Researcher: This site on the YlzJ-like protein from Bacillales puts leucines, which favor burial, close to charged side chains, which need water or a polar partner. How does a minibinder accommodate both?

The target sequence is: MSYYTKAEQETLYLYDPAAEQWRVHSTYPPHIRKLLEALTETDAKETDEHGRVILVSGALEPAQIRLYR

The 86-residue starting binder is: SDLERIYMLFILARLERARRRGQGEVGARYLARAIRVFGKFLSESMVRRLKRILSEVRAEGLSPEEMARELYRRVEEAYRDWEAAQ

Backbone model:
Amino acid sequence: MSYYTKAEQETLYLYDPAAEQWRVHSTYPPHIRKLLEALTETDAKETDEHGRVILVSGALEPAQIRLYR
Amino acid sequence: SDLERIYMLFILARLERARRRGQGEVGARYLARAIRVFGKFLSESMVRRLKRILSEVRAEGLSPEEMARELYRRVEEAYRDWEAAQ
Repeated sequence: MSYYTKAEQETLYLYDPAAEQWRVHSTYPPHIRKLLEALTETDAKETDEHGRVILVSGALEPAQIRLYR
Repeated sequence: SDLERIYMLFILARLERARRRGQGEVGARYLARAIRVFGKFLSESMVRRLKRILSEVRAEGLSPEEMARELYRRVEEAYRDWEAAQ
């Protein structure tokens, strides 16, 4: 069972054009795993009692997110 | 700041979802997390107000549905007060 329920799991990507960066926050494990490898800044990283990362927050460069057709 | 408005709107959107679902504890846990994670992008006075709202609402013995409504209402009031002062 995950630390956060499905109602509490989410990923927020917020593009800040003035800073030319993405602010990213996630409690959703599949995205956390990718973000742990991709973040250029890590502002927060929280773990459960077993050492699994349950929350990550940070920044990405503009080109790190792309929409596919 | 511009980020403060954006993060406050995200907080309100999540608390409104919890209000629609009657999930007061989900809303309260979210607000606690939002204060911790987003607080560096908010003014000190907003952070203090959000912490006060969370503490007071949790102490009032509300049903889950009532808690979800009160969290949303009081945070919306804080946002509107902040917005009016810009």

Modeller: It lays two helices across the target's strands and neighboring residues. All structures and outcomes here are computed predictions, and none comes from an assay. Each step makes one or more swaps in the binder and is compared with the parent sequence, the best design up to that point.

Researcher: What does Y7Q/R17Q in helix 1 do?

Modeller: Predicted affinity falls. In the parent sequence, Y7 rests against target L12, L14 and H25 and hydrogen-bonds to that histidine, while R17 bonds to the backbone of target A7. The variant cannot be placed reliably. Glutamine may supply too little surface or reach, but the two swaps aren't separated here.

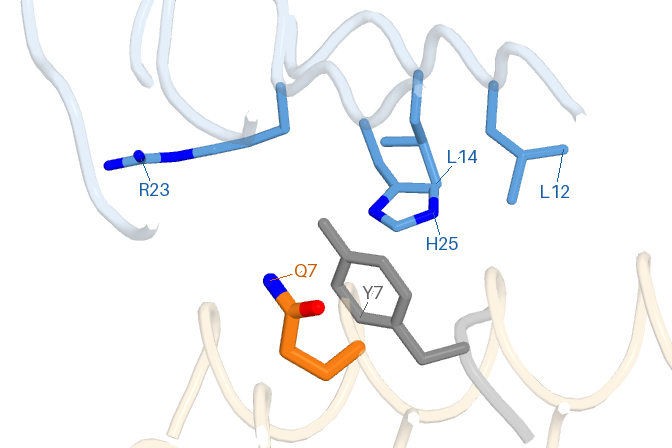
Y7Q beside target L12, L14, R23 and H25, with the old side chain gray, the new one orange and target residues blue. Here and below, any dashes link polar atoms that lie close in one sampled model; a bond that most other predictions lack is treated as absent in the text.

Researcher: And R14K/R29K, one swap in each helix?

Modeller: The pair is predicted to be neutral, so the parent sequence stays. Binder K14 keeps the salt bridge to target E10, though without the arginine's packing, and K29 keeps the one to target E8. Binder K40 also gains contact with target D43. Preserving the charges appears sufficient here.

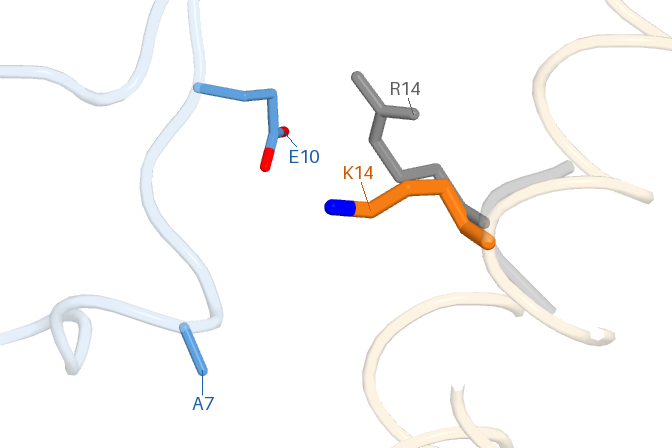
R14K with target A7 and E10.

Researcher: What about Y7S alone?

Modeller: It underperforms badly in silico. No dependable binding arrangement emerges. Serine retains a hydroxyl, but is probably too short to reach target H25 and has no ring to cover target L12 and L14.

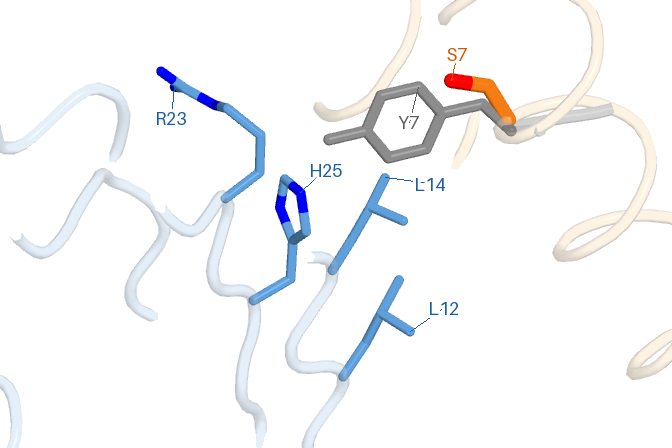
Y7S laid onto the parent sequence's pose, with target L12, L14, R23 and H25.

Researcher: How does I6A/F38Y fare, in helices 1 and 2 respectively?

Modeller: Predicted affinity rises, and both swaps enter the parent sequence. Binder A6 still meets target L14, as the larger isoleucine does. Binder Y38 keeps phenylalanine's contact with target H25 and also reaches L12. That wider coverage may explain the gain, though neither swap can be credited alone.

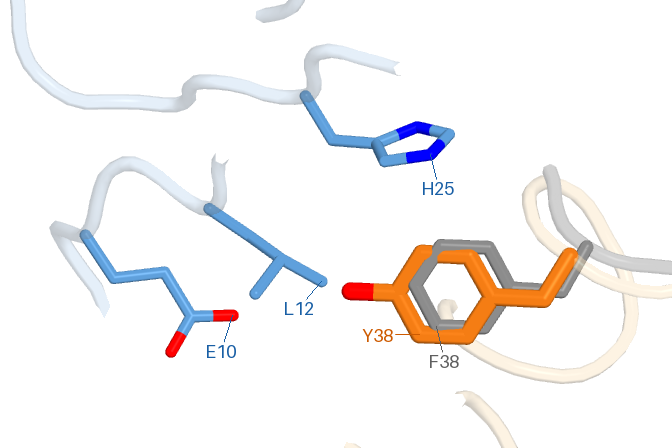
F38Y with target E10, L12 and H25.

Researcher: Suppose helix 2 takes R33F/K40Y.

Modeller: The predicted effect is strongly negative. Binder R33 lies against target Y4, T27 and L55, hydrogen-bonds to the backbone of E8 and forms a salt bridge with E10. Binder K40 only grazes target D43. With the two aromatics, the complex has no trustworthy pose. Losing arginine's network is the likelier cause, although this step doesn't isolate it.

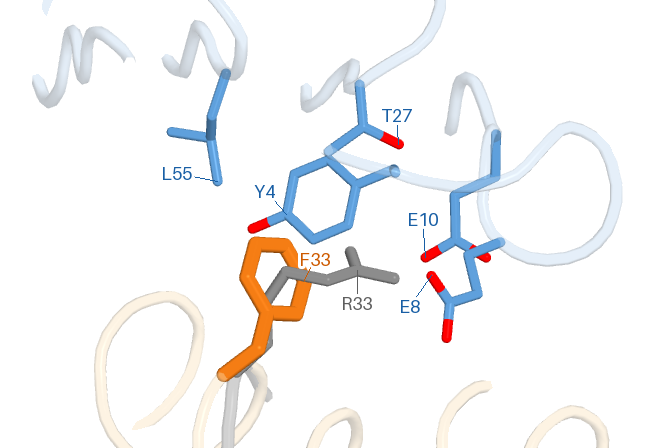
R33F among target Y4, E8, E10, T27 and L55.

Researcher: What happens with Y30S, on the same helix?

Modeller: It is predicted to be deleterious. The tyrosine merely brushes target E10, and serine makes no lasting contact. However, binder R33 loses its hydrogen bond to the target E8 backbone and its contact with T27. The larger side chain may help by holding a neighbor in position.

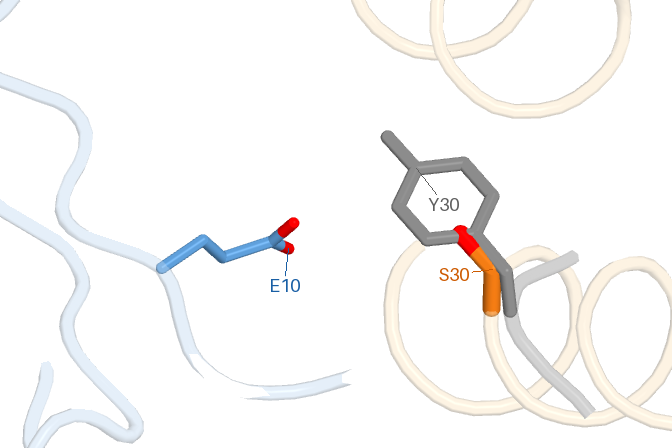
Y30S near target E10.

Researcher: And R33K?

Modeller: Predicted affinity falls sharply. Lysine still lies against target Y4 and L55, but loses T27, the E8 backbone bond and the E10 salt bridge. A new contact between binder V26 and target E8 doesn't compensate. Charge alone seems insufficient here, perhaps because arginine's broad guanidinium group can donate hydrogen bonds to several separate partners.

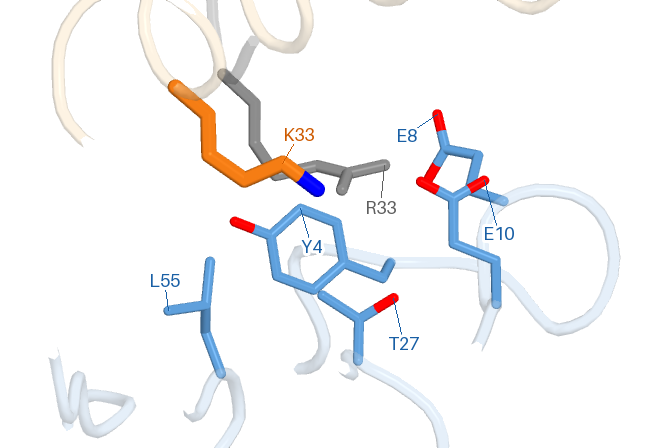
R33K with target Y4, E8, E10, T27 and L55.

Researcher: What of D2L/R29I, near the start of helix 1 and in helix 2?

Modeller: That variant underperforms by a wide margin in silico. Binder D2's faint contact with target A18 and R29's salt bridge with target E8 both disappear, and neither replacement engages the target consistently. Binder V37 also loses target H25. The missing salt bridge is a plausible cause, but either swap could contribute.

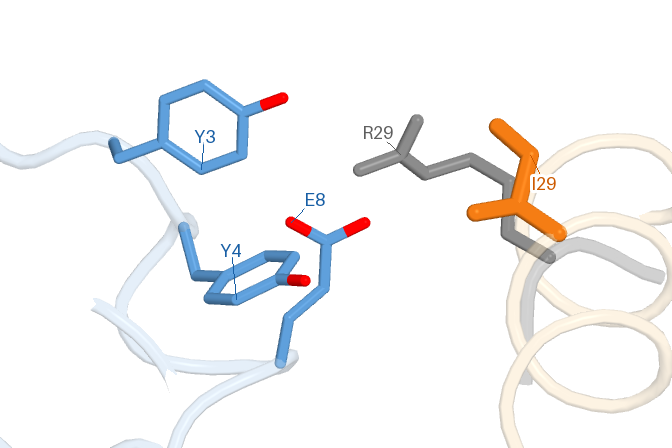
R29I beside target Y3, Y4 and E8.

Researcher: How does R14Y in helix 1 compare?

Modeller: Its predicted effect is negative. Tyrosine sits against target E8 and E10 but gives up the salt bridge to E10. The binder also shifts: its A6 and Y7 leave target L14 and L12, respectively, for target R23. Binder Y7 gains a hydrogen bond to target D43, and binder L3 loses target D16. The new contacts apparently don't repay the loss of the old ones and the charge pair.

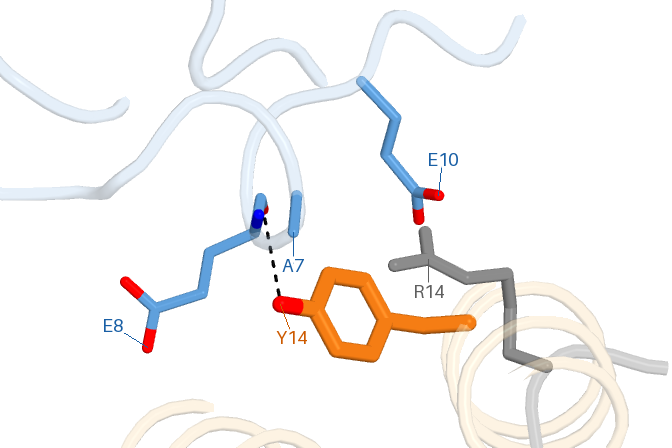
R14Y with target A7, E8 and E10.

Researcher: What does R36D do in helix 2?

Modeller: It is predicted to be highly deleterious. Arginine forms a salt bridge with target E46, whereas aspartate puts a negative charge beside that glutamate. An attraction probably becomes a repulsion.

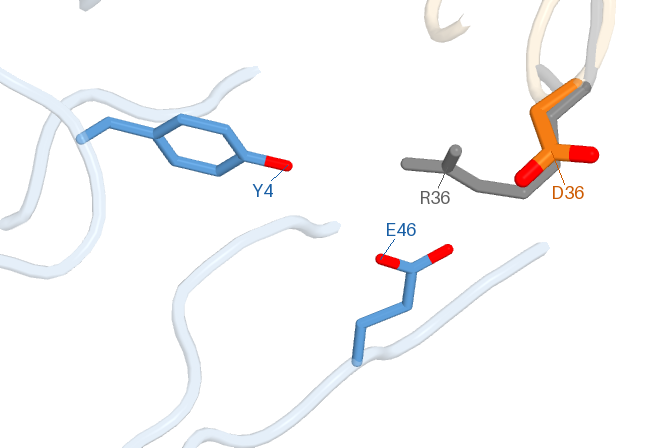
R36D near target Y4 and E46.

Researcher: And R33W?

Modeller: Predicted affinity falls steeply, and no convincing bound arrangement is found. Tryptophan offers plenty of surface for target Y4 and L55, but cannot replace the salt bridge to target E10. Together with lysine's result, this suggests that the position needs arginine's combination of shape, charge and hydrogen bonding.

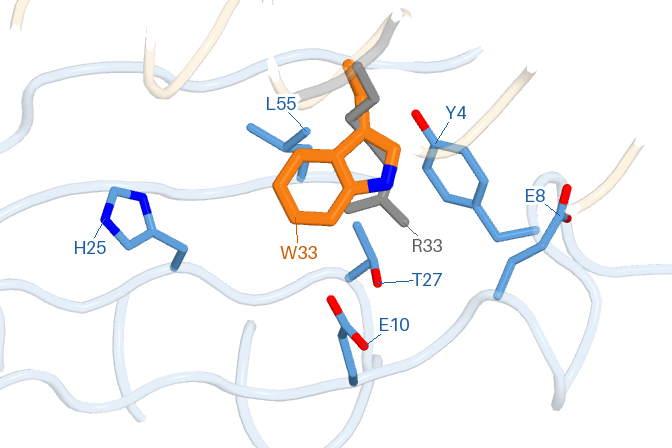
R33W among target Y4, E8, E10, H25, T27 and L55.

Researcher: What about R36K?

Modeller: It underperforms in silico. Lysine keeps the salt bridge to target E46 and nestles against it, while binder K40 gains contact with target D43, so the contacts don't explain the decline. The penalty is milder than with aspartate, consistent with positive charge being part of the requirement.

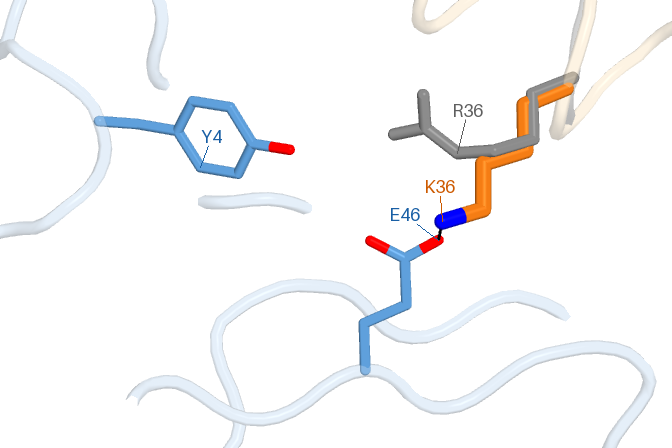
R36K near target Y4 and E46.

Researcher: Further along helix 2, what does F41Y do?

Modeller: Predicted affinity is essentially unchanged, and the parent sequence keeps F41. Phenylalanine leans against target R23, whereas tyrosine hydrogen-bonds to it. The two interactions may be of similar worth.

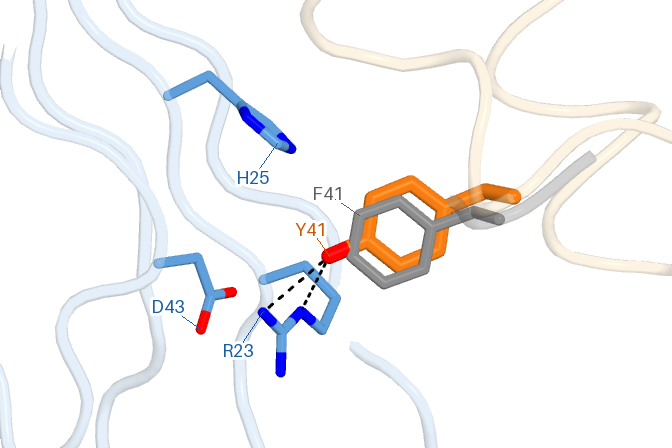
F41Y with target R23, H25 and D43.

Researcher: And D2N in helix 1?

Modeller: It is predicted to be beneficial and joins the parent sequence. Aspartate skims target A18, and asparagine lightly meets both A18 and D16. Such marginal contacts explain little, but removing a negative charge near target D16 may ease repulsion.

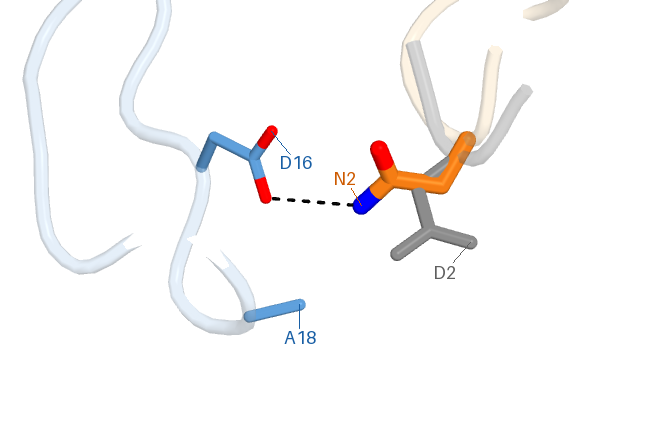
D2N beside target D16 and A18.

Researcher: How does Y38I/K40H in helix 2 fare?

Modeller: The predicted effect is large and negative. Binder I38 retains target H25 but lacks tyrosine's contact with L12. In this parent sequence, K40 forms a salt bridge with target D43, despite lying near the like-charged target R23, and histidine finds no stable partner. Binder V37 loses target H25, while binder L3 gains target L14. Both reduced coverage and the lost charge pair could matter.

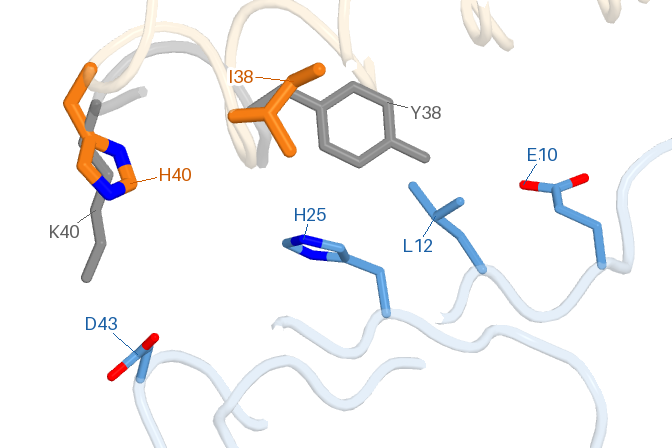
Y38I/K40H with target E10, L12, H25 and D43.

Researcher: What happens with R14K/F41V, across the two helices?

Modeller: Predicted affinity falls a long way. Binder K14 keeps the packing and salt bridge with target E10, while its hydrogen bond moves from the target backbone at A7 to Q9. Binder V41 hardly reaches target R23, where phenylalanine rests. Binder R17 loses its bond to target A7, though binder V26 and Y30 gain contacts with target A7 and E10, respectively. Since R14K is tolerated in an earlier pair, losing the ring at 41 is the stronger suspect, but that comparison involves a different parent sequence.

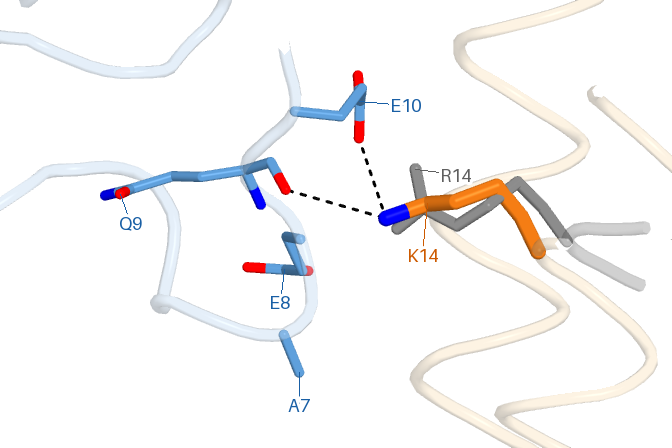
R14K with target A7, E8, Q9 and E10.

Researcher: And R14M/Y30K, again one in each helix?

Modeller: It greatly outperforms the parent sequence in silico and replaces it. Binder M14 lies against target E10 and H25, giving up arginine's salt bridge to E10 and its bond to the A7 backbone. Binder K30 takes over both polar interactions and also contacts target E8, whereas tyrosine only brushes E10.

The binder shifts much as it does with R14Y. Its A6 and Y7 move to target R23, away from L14 and L12, its Y7 bonds to target D43, and its L3 leaves target D16. Because R14Y underperforms, the shift alone is unlikely to explain the gain. Methionine may supply packing while lysine satisfies the charge from the other helix, though neither swap appears by itself.

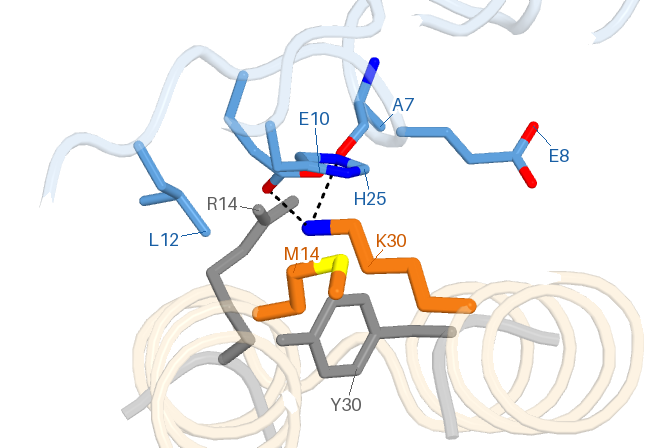
R14M/Y30K with target A7, E8, E10, L12 and H25.

Researcher: Which design ranks highest overall?

Modeller: That one, carrying D2N/I6A/R14M/Y30K/F38Y. Its predicted affinity is far above the starting binder's, and its interface is modelled with confidence.

Its sequence is: SNLERAYMLFILAMLERARRRGQGEVGARKLARAIRVYGKFLSESMVRRLKRILSEVRAEGLSPEEMARELYRRVEEAYRDWEAAQ

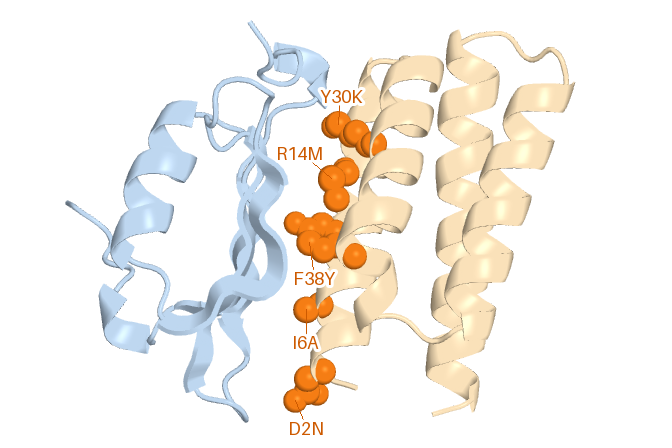
The whole final complex, with the target pale blue, the binder pale orange and side chains that differ from the start as orange spheres.

Researcher: So what does this target want from a binder?

Modeller: The predictions favor nonpolar and aromatic cover over the strands, with positive side chains facing the acidic residues. In the final model, binder F10 spans target L12 to L14 and R23 to H25, while binder L9, A13 and V37 cover target leucines, though none of these positions is varied. Tyrosines at binder 7 and 38 combine packing with hydrogen bonds, the first to target D43 and S57 and the second to target H25. Either phenylalanine or tyrosine appears acceptable at binder 41.

Arginine is preferred at binder 33, which in the final pose rests on target Y4 and L55 and pairs with E8, and at binder 36, opposite target E46. The paired swaps suggest keeping a positive residue at binder 29 for target E8, lysine at 40 near target D43, and M14 together with K30 around target E10. At binder 2, neutral asparagine is favored over aspartate.

The predictions argue against trading the interface rings for small side chains, placing an acid opposite a target acid, and assuming that lysine or a bulky aromatic can always stand in for arginine.